# Design review: a nanobody against a Champsocephalus pyrin domain-containing protein

Target sequence: MVDKLLLGTLEDLDKGDFGTFKGFLSQENLDGVKPIAVSKLEDASRGQTVTRMTRSYGGEMAVEVAVKILKEMSNMKAAEKLTKKYAGAVDVS

Starting nanobody (VHH): QVQLVESGGALVQPGGSLRLSCAASGFTYIIYLMRWYRQAPGKEREWVAGMLSVVEKTSYEDSVKGRFTISRDDARNTVYLQMNSLKPEDTAVYYCNVRSLSEYWGQGTQVTVSS

The site combines a target loop at G32–K34, a helical face including Y57, E60, M61 and E64, and a stretch running from helical T83 into the tail at V90–S93. In the starting binder, CDR1 reaches the loop, face and tail, CDR2 spans from target E64 to V92, and CDR3 rests on target Y57 and M61. Numbering is sequential along each chain and follows no antibody scheme.

All structures, and all verdicts on binding, are computed rather than measured. Each mutant is compared with its parent, the best design at that point.

## 1. S59→G

With S59→G in CDR2, the binder is predicted to outperform the parent. Serine lies against target V92, whereas glycine only grazes it, and binder framework residue W47 gains contact with that valine. Removing the small polar side chain may let the tryptophan settle against a hydrophobic partner. The substitution is carried forward.

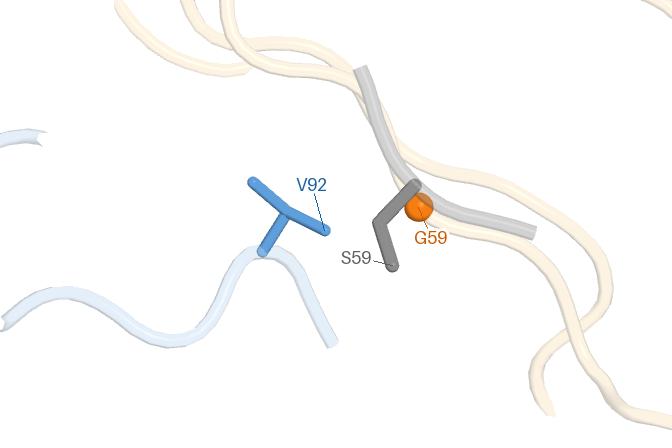
S59→G beside target V92, with the old side chain in gray, the new in orange and the target in blue. Each close-up shows one of several predicted models, with close polar atoms joined by dashes; the description keeps to bonds found in a majority of the models.

## 2. I30→L and L101→F

If I30→L in CDR1 and L101→F in CDR3 are introduced, the computed verdict is a large improvement. Position 30 keeps its backbone-to-backbone hydrogen bond with target G32, while its packing moves from target G32 and M61 to E64. F101 retains leucine's contact with target M61 and adds K34 and Y57, plausible partners for a broad aromatic ring.

CDR2 also engages further: L52 meets target E64, the S53 backbone bonds to it, and V54 reaches target K68. Neither substitution can be credited alone, and both are carried forward.

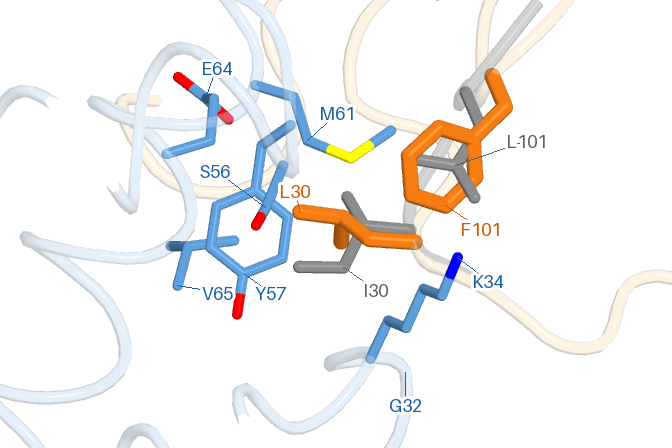
I30→L and L101→F among target residues including G32, K34, Y57, M61 and E64.

## 3. L30→F and L52→I

Combining L30→F in CDR1 with L52→I in CDR2 renders the binder far less potent in the prediction. F30 spreads over target V33, M61, E64, V65 and K68, but I52 gives up target E64 and Y86 while gaining V90. Binder S53 and V55 lose their backbone hydrogen bonds to target E64. The wider packing apparently cannot compensate for a loosened CDR2, though either substitution could be responsible. The parent stays.

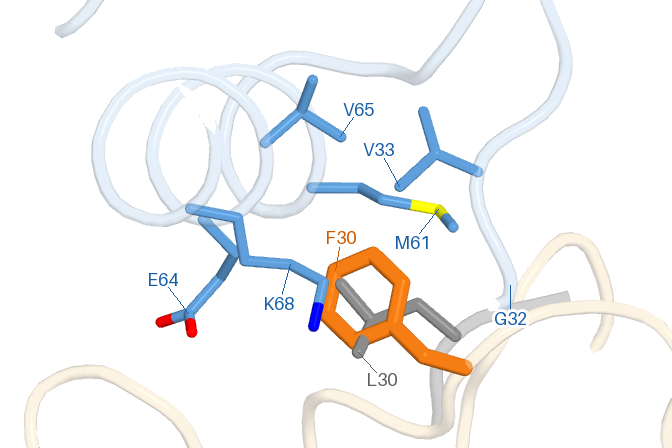
L30→F with target G32, V33, M61, E64, V65 and K68.

## 4. G50→M

Think of G50→M in CDR2 as a large predicted downgrade to binding. The glycine just brushes target V92, and the methionine mutant cannot be placed reliably on the target. A long side chain may occupy space that the target's tail needs. Glycine is retained.

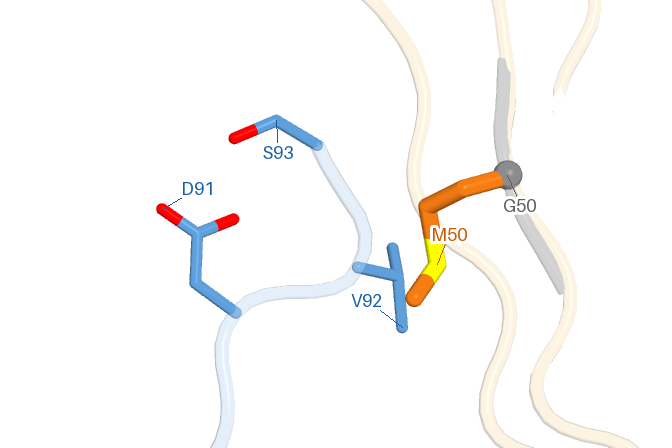
G50→M laid onto the parent's pose, beside target D91, V92 and S93.

## 5. V55→S

In silico, V55→S in CDR2 should sharply lower affinity. Valine sits against target E64, T83, Y86 and A87, with its backbone bonded to E64; serine merely skims A87. The binder shifts, and CDR1 loses its bond to target G32 and its packing on V33 and K34, bonding to E64 instead. The nonpolar valine seems to help position the whole interface, and it stays.

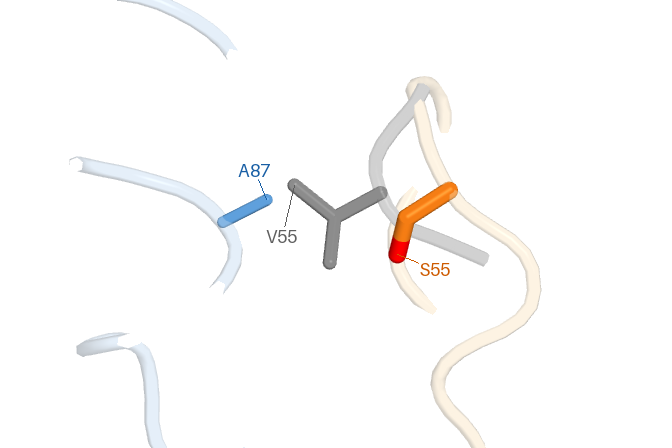
V55→S near target A87, with the parent laid onto the mutant's pose.

## 6. Y32→F

With Y32→F in CDR1, the binder is expected to underperform the parent. The ring still covers target E60, M61 and E64, but the hydrogen bond to E60 goes with the hydroxyl. Binder R99 gains a salt bridge to target E60 and binder L52 reaches target V90, without making up the loss. This suggests that the hydroxyl itself is useful. Tyrosine is kept.

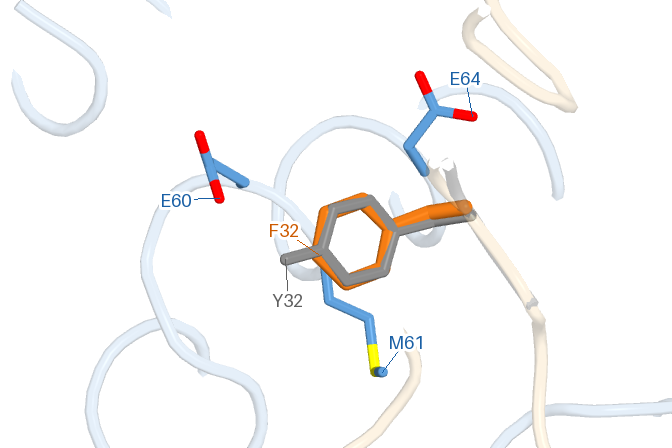
Y32→F against target E60, M61 and E64.

## 7. G50→L

If G50→L is introduced, the modelled verdict is severe impairment. Glycine's glancing contact with target V92 gives way to a complex with no dependable arrangement. Branched leucine fares like flexible methionine, which points to a shortage of room even for side chains that would chemically suit a valine. The parent is unchanged.

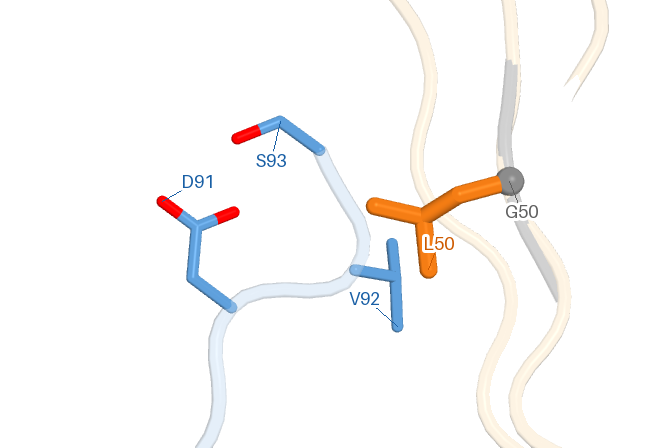
G50→L superimposed on the parent's pose, with target D91, V92 and S93.

## 8. E56→G

E56→G in CDR2 is predicted to render the binder more potent. Neither residue makes lasting contact with the target, so the contacts do not explain the gain. Glycine might ease the turn between binder V55 and K57, or losing a negative charge might help near the target's acidic residues. The substitution joins the parent.

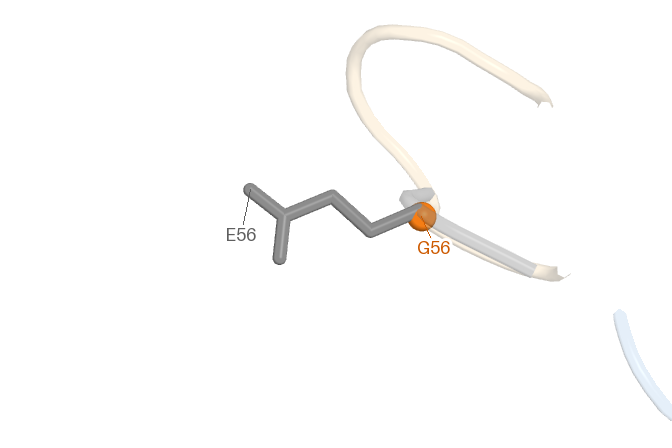
E56→G, with no target residue near enough to be drawn.

## 9. L30→K and Y32→K

Think of L30→K with Y32→K as a major downgrade to computed binding. In the parent, these CDR1 residues hydrogen-bond to target G32 and E60 and cover M61 and E64. The mutant finds no convincing placement. Lysines might look complementary to the target's glutamates, but they probably replace leucine and aromatic packing poorly. Their effects are not separated, and neither is kept.

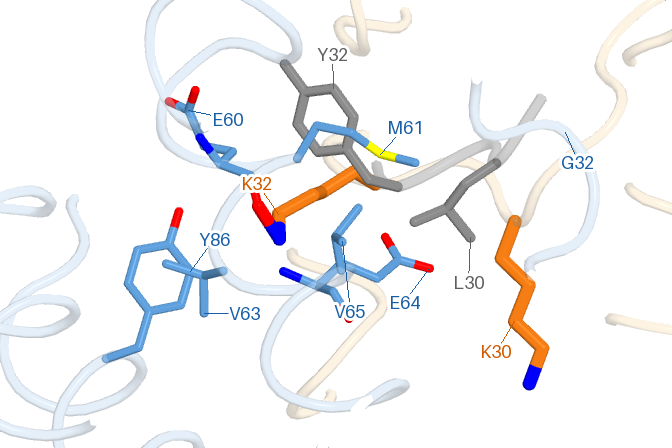
L30→K and Y32→K with target residues including G32, E60, M61 and E64.

## 10. R35→W and G59→M

In silico, R35→W in CDR1 with G59→M in CDR2 should greatly reduce affinity. In the parent, R35 hydrogen-bonds to the backbone of target S93, and G59 lies at the edge of target V92. The mutant's binding geometry is uncertain. Losing arginine's polar tip or crowding the tail with either bulky side chain could account for the result. Both substitutions are dropped.

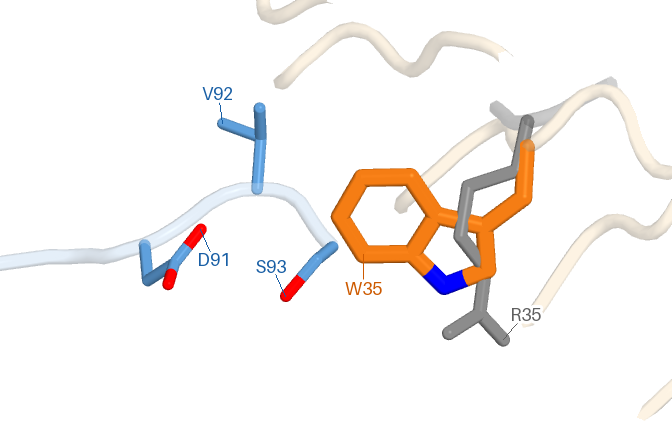
R35→W laid onto the parent's pose, near target D91, V92 and S93.

## 11. G50→E

With G50→E in place, the binder is predicted to fall far short of the parent. Glutamate makes fuller contact with target V92 than glycine does, but binder R35 loses its bond to target S93, and binder L52 leaves target E64 and Y86. Charge may contribute, yet the uncharged methionine and leucine also fare badly, making bulk the likelier common cause. G50 stays.

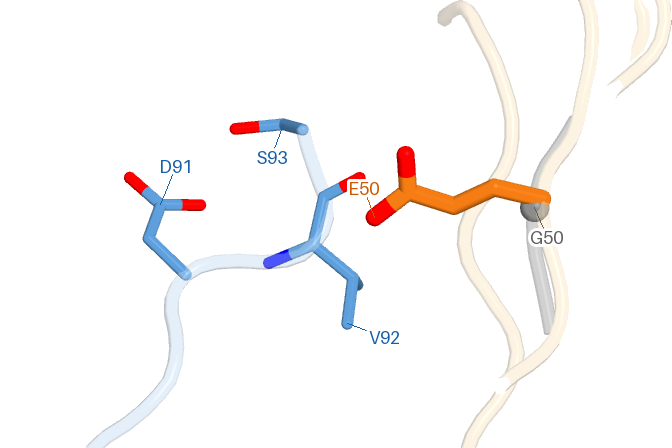
G50→E alongside target D91, V92 and S93.

## 12. L30→T

If L30→T is introduced, the predicted verdict is a large impairment. The binder moves, and position 30 trades its backbone bond with target G32 for one with target D31, which binder Y29 and I31 also contact. Binder Y29 loses target V33 and K34, and binder Y32 loses its bond to target E60. Threonine may be too short or too polar to hold CDR1 in register. Leucine is retained.

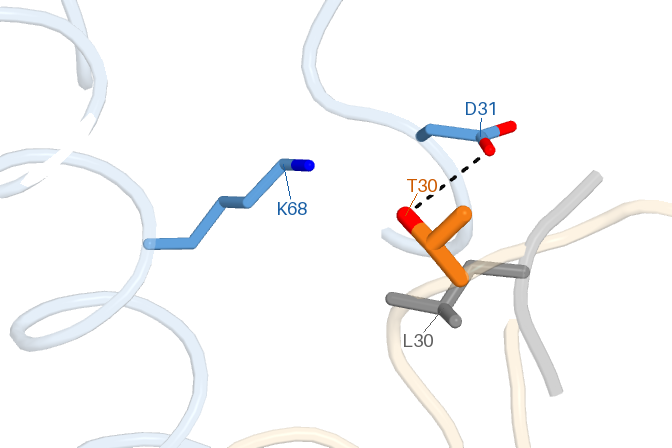
L30→T with target D31 and K68, the parent laid onto the mutant's pose.

## 13. L30→V

L30→V renders the modelled binder much less potent. Leucine bonds through its backbone to target G32 and reaches E64, whereas valine yields no trustworthy complex. Since valine is nonpolar, polarity alone is unlikely to explain the threonine result. Reach fits better, because the starting isoleucine, β-branched like both but longer, keeps the bond to target G32. The parent stands.

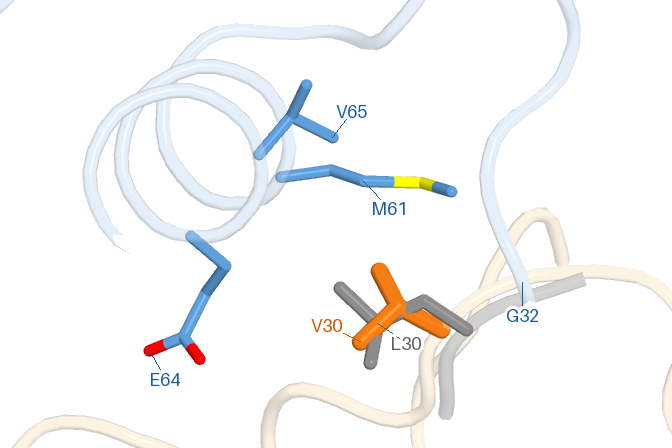
L30→V near target G32, M61, E64 and V65.

## 14. Y29→W and V55→A

Think of Y29→W in CDR1 with V55→A in CDR2 as a steep predicted downgrade. Tyrosine lies along target G32, V33 and K34, while tryptophan only brushes E64. Alanine loses valine's hold on target E64 and scarcely reaches A87. Binder L52 and S53 also let go of target E64, and V54 of target K68, although L52 gains target V90. Both loops suffer, so the cost cannot be assigned to one substitution. Neither is kept.

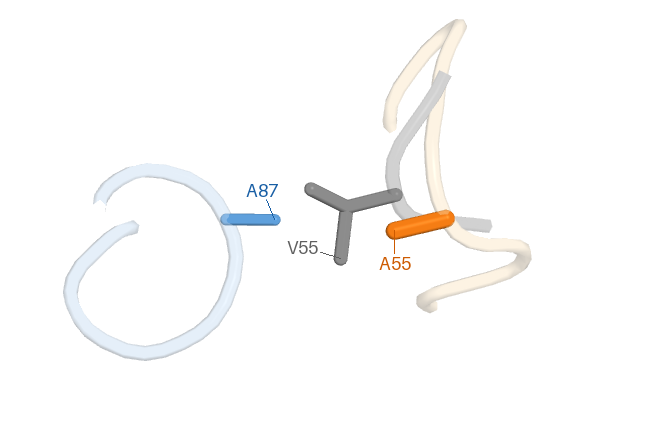
V55→A beside target A87, with the parent laid onto the mutant's pose.

## 15. Y32→F with G56 present

In silico, Y32→F should lower affinity greatly in a parent that now carries G56. Phenylalanine again cannot supply tyrosine's hydrogen bond to target E60, and this time no reliable placement emerges. The direction agrees with mutant 6, but the contacts do not explain the larger penalty. Tyrosine remains.

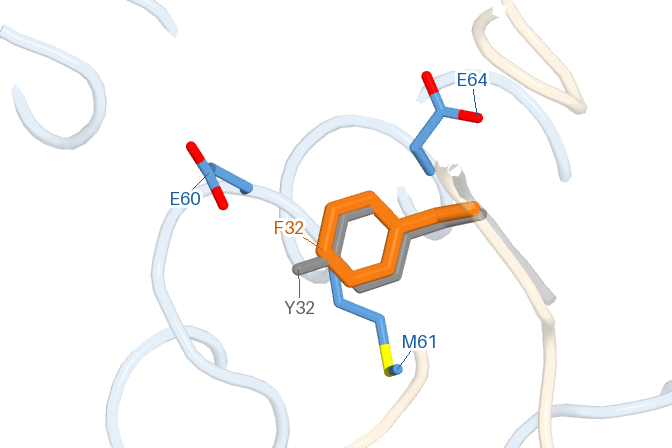
Y32→F beside target E60, M61 and E64.

## 16. Y29→E

With Y29→E in place, the binder is expected to trail the parent by a wide margin. Tyrosine's coverage of target G32, V33 and K34 shrinks to a faint touch on G32. Binder L30 also loses target E64, and binder F101 loses target K34. Despite its lysine, this target loop seems better served by tyrosine's flat ring than by a negative charge. The substitution is discarded.

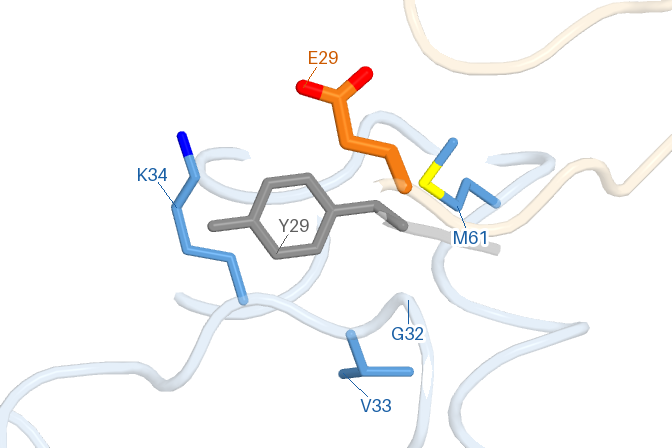
Y29→E with target G32, V33, K34 and M61.

## 17. V55→F and F101→G

If V55→F and F101→G are introduced, the computed verdict is heavy impairment. The parent's V55 fits against target E64 and A87, and its F101 covers target K34, Y57 and M61. The mutant has no well-defined binding mode. Crowding in CDR2 and loss of the CDR3 ring are both plausible causes, which this pair cannot distinguish. The parent is kept.

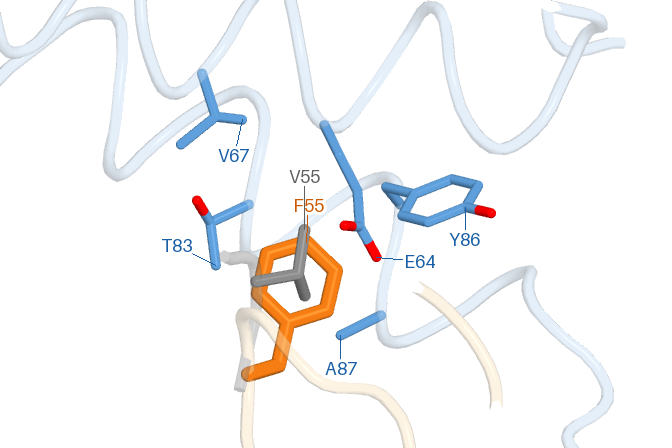
V55→F among target E64, V67, T83, Y86 and A87.

## 18. V55→L

V55→L is predicted to render the binder far less potent. Valine contacts target A87 and bonds through its backbone to E64, but leucine gives no credible placement. Leucine preserves the hydrophobic character while adding a carbon and moving the branch point. Together with the serine result, this suggests a close requirement for valine's size and shape, consistent with the paired alanine and phenylalanine mutants. Valine stays.

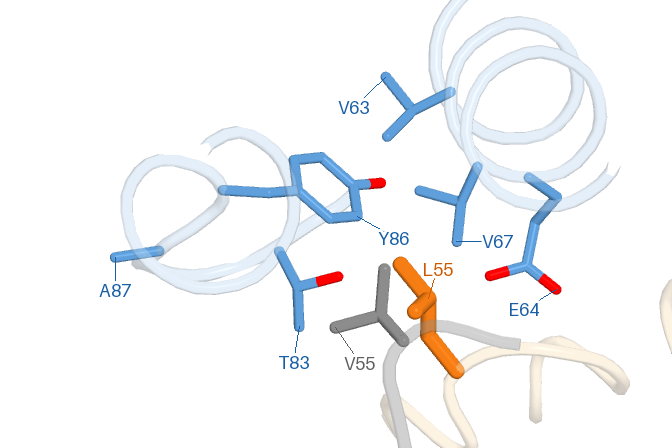
V55→L among target V63, E64, V67, T83, Y86 and A87.

## The resulting design

The best design is mutant 8, which carries I30→L, E56→G, S59→G and L101→F. It is predicted to bind far better than the starting nanobody, and its interface is modelled with confidence.

Final sequence: QVQLVESGGALVQPGGSLRLSCAASGFTYLIYLMRWYRQAPGKEREWVAGMLSVVGKTGYEDSVKGRFTISRDDARNTVYLQMNSLKPEDTAVYYCNVRSFSEYWGQGTQVTVSS

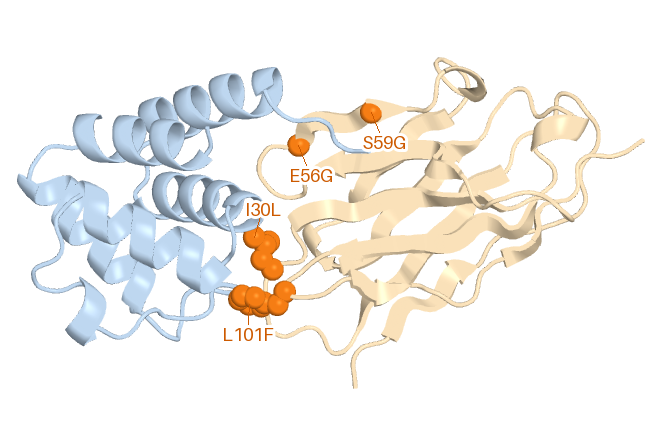
The whole final complex, with the target in pale blue, the binder in pale orange and the side chains that differ from the start as orange spheres.

## What this target wants from a binder

Over the target's G32–K34 loop and helical face, the predictions favor aromatic and aliphatic packing supported by hydrogen bonds. Binder Y29 covers the loop, L30 bonds through its backbone to target G32, and Y32 offers a hydroxyl to target E60. Binder F101 spans target K34, Y57 and M61, although its benefit is seen only together with I30→L.

In CDR2, they favor a conformation that presents the backbones of S53, V54 and V55 to target E64, with compact valine at 55 and glycine at 56. Binder L52 packs alongside on target E64, Y86 and V92.

At the target's tail, they favor open space, with glycine at binder positions 50 and 59. Binder W47 lies against the tail, while R35 and K57 hydrogen-bond to its backbone. These residues and L52 are never varied alone, so their roles rest mainly on modelled contacts.

The predictions argue against bulk at binder position 50, shorter side chains at 30, resizing 55, an acid at 29 and removing the hydroxyl at 32. They also caution against gaining packing at one position at the expense of hydrogen bonds elsewhere.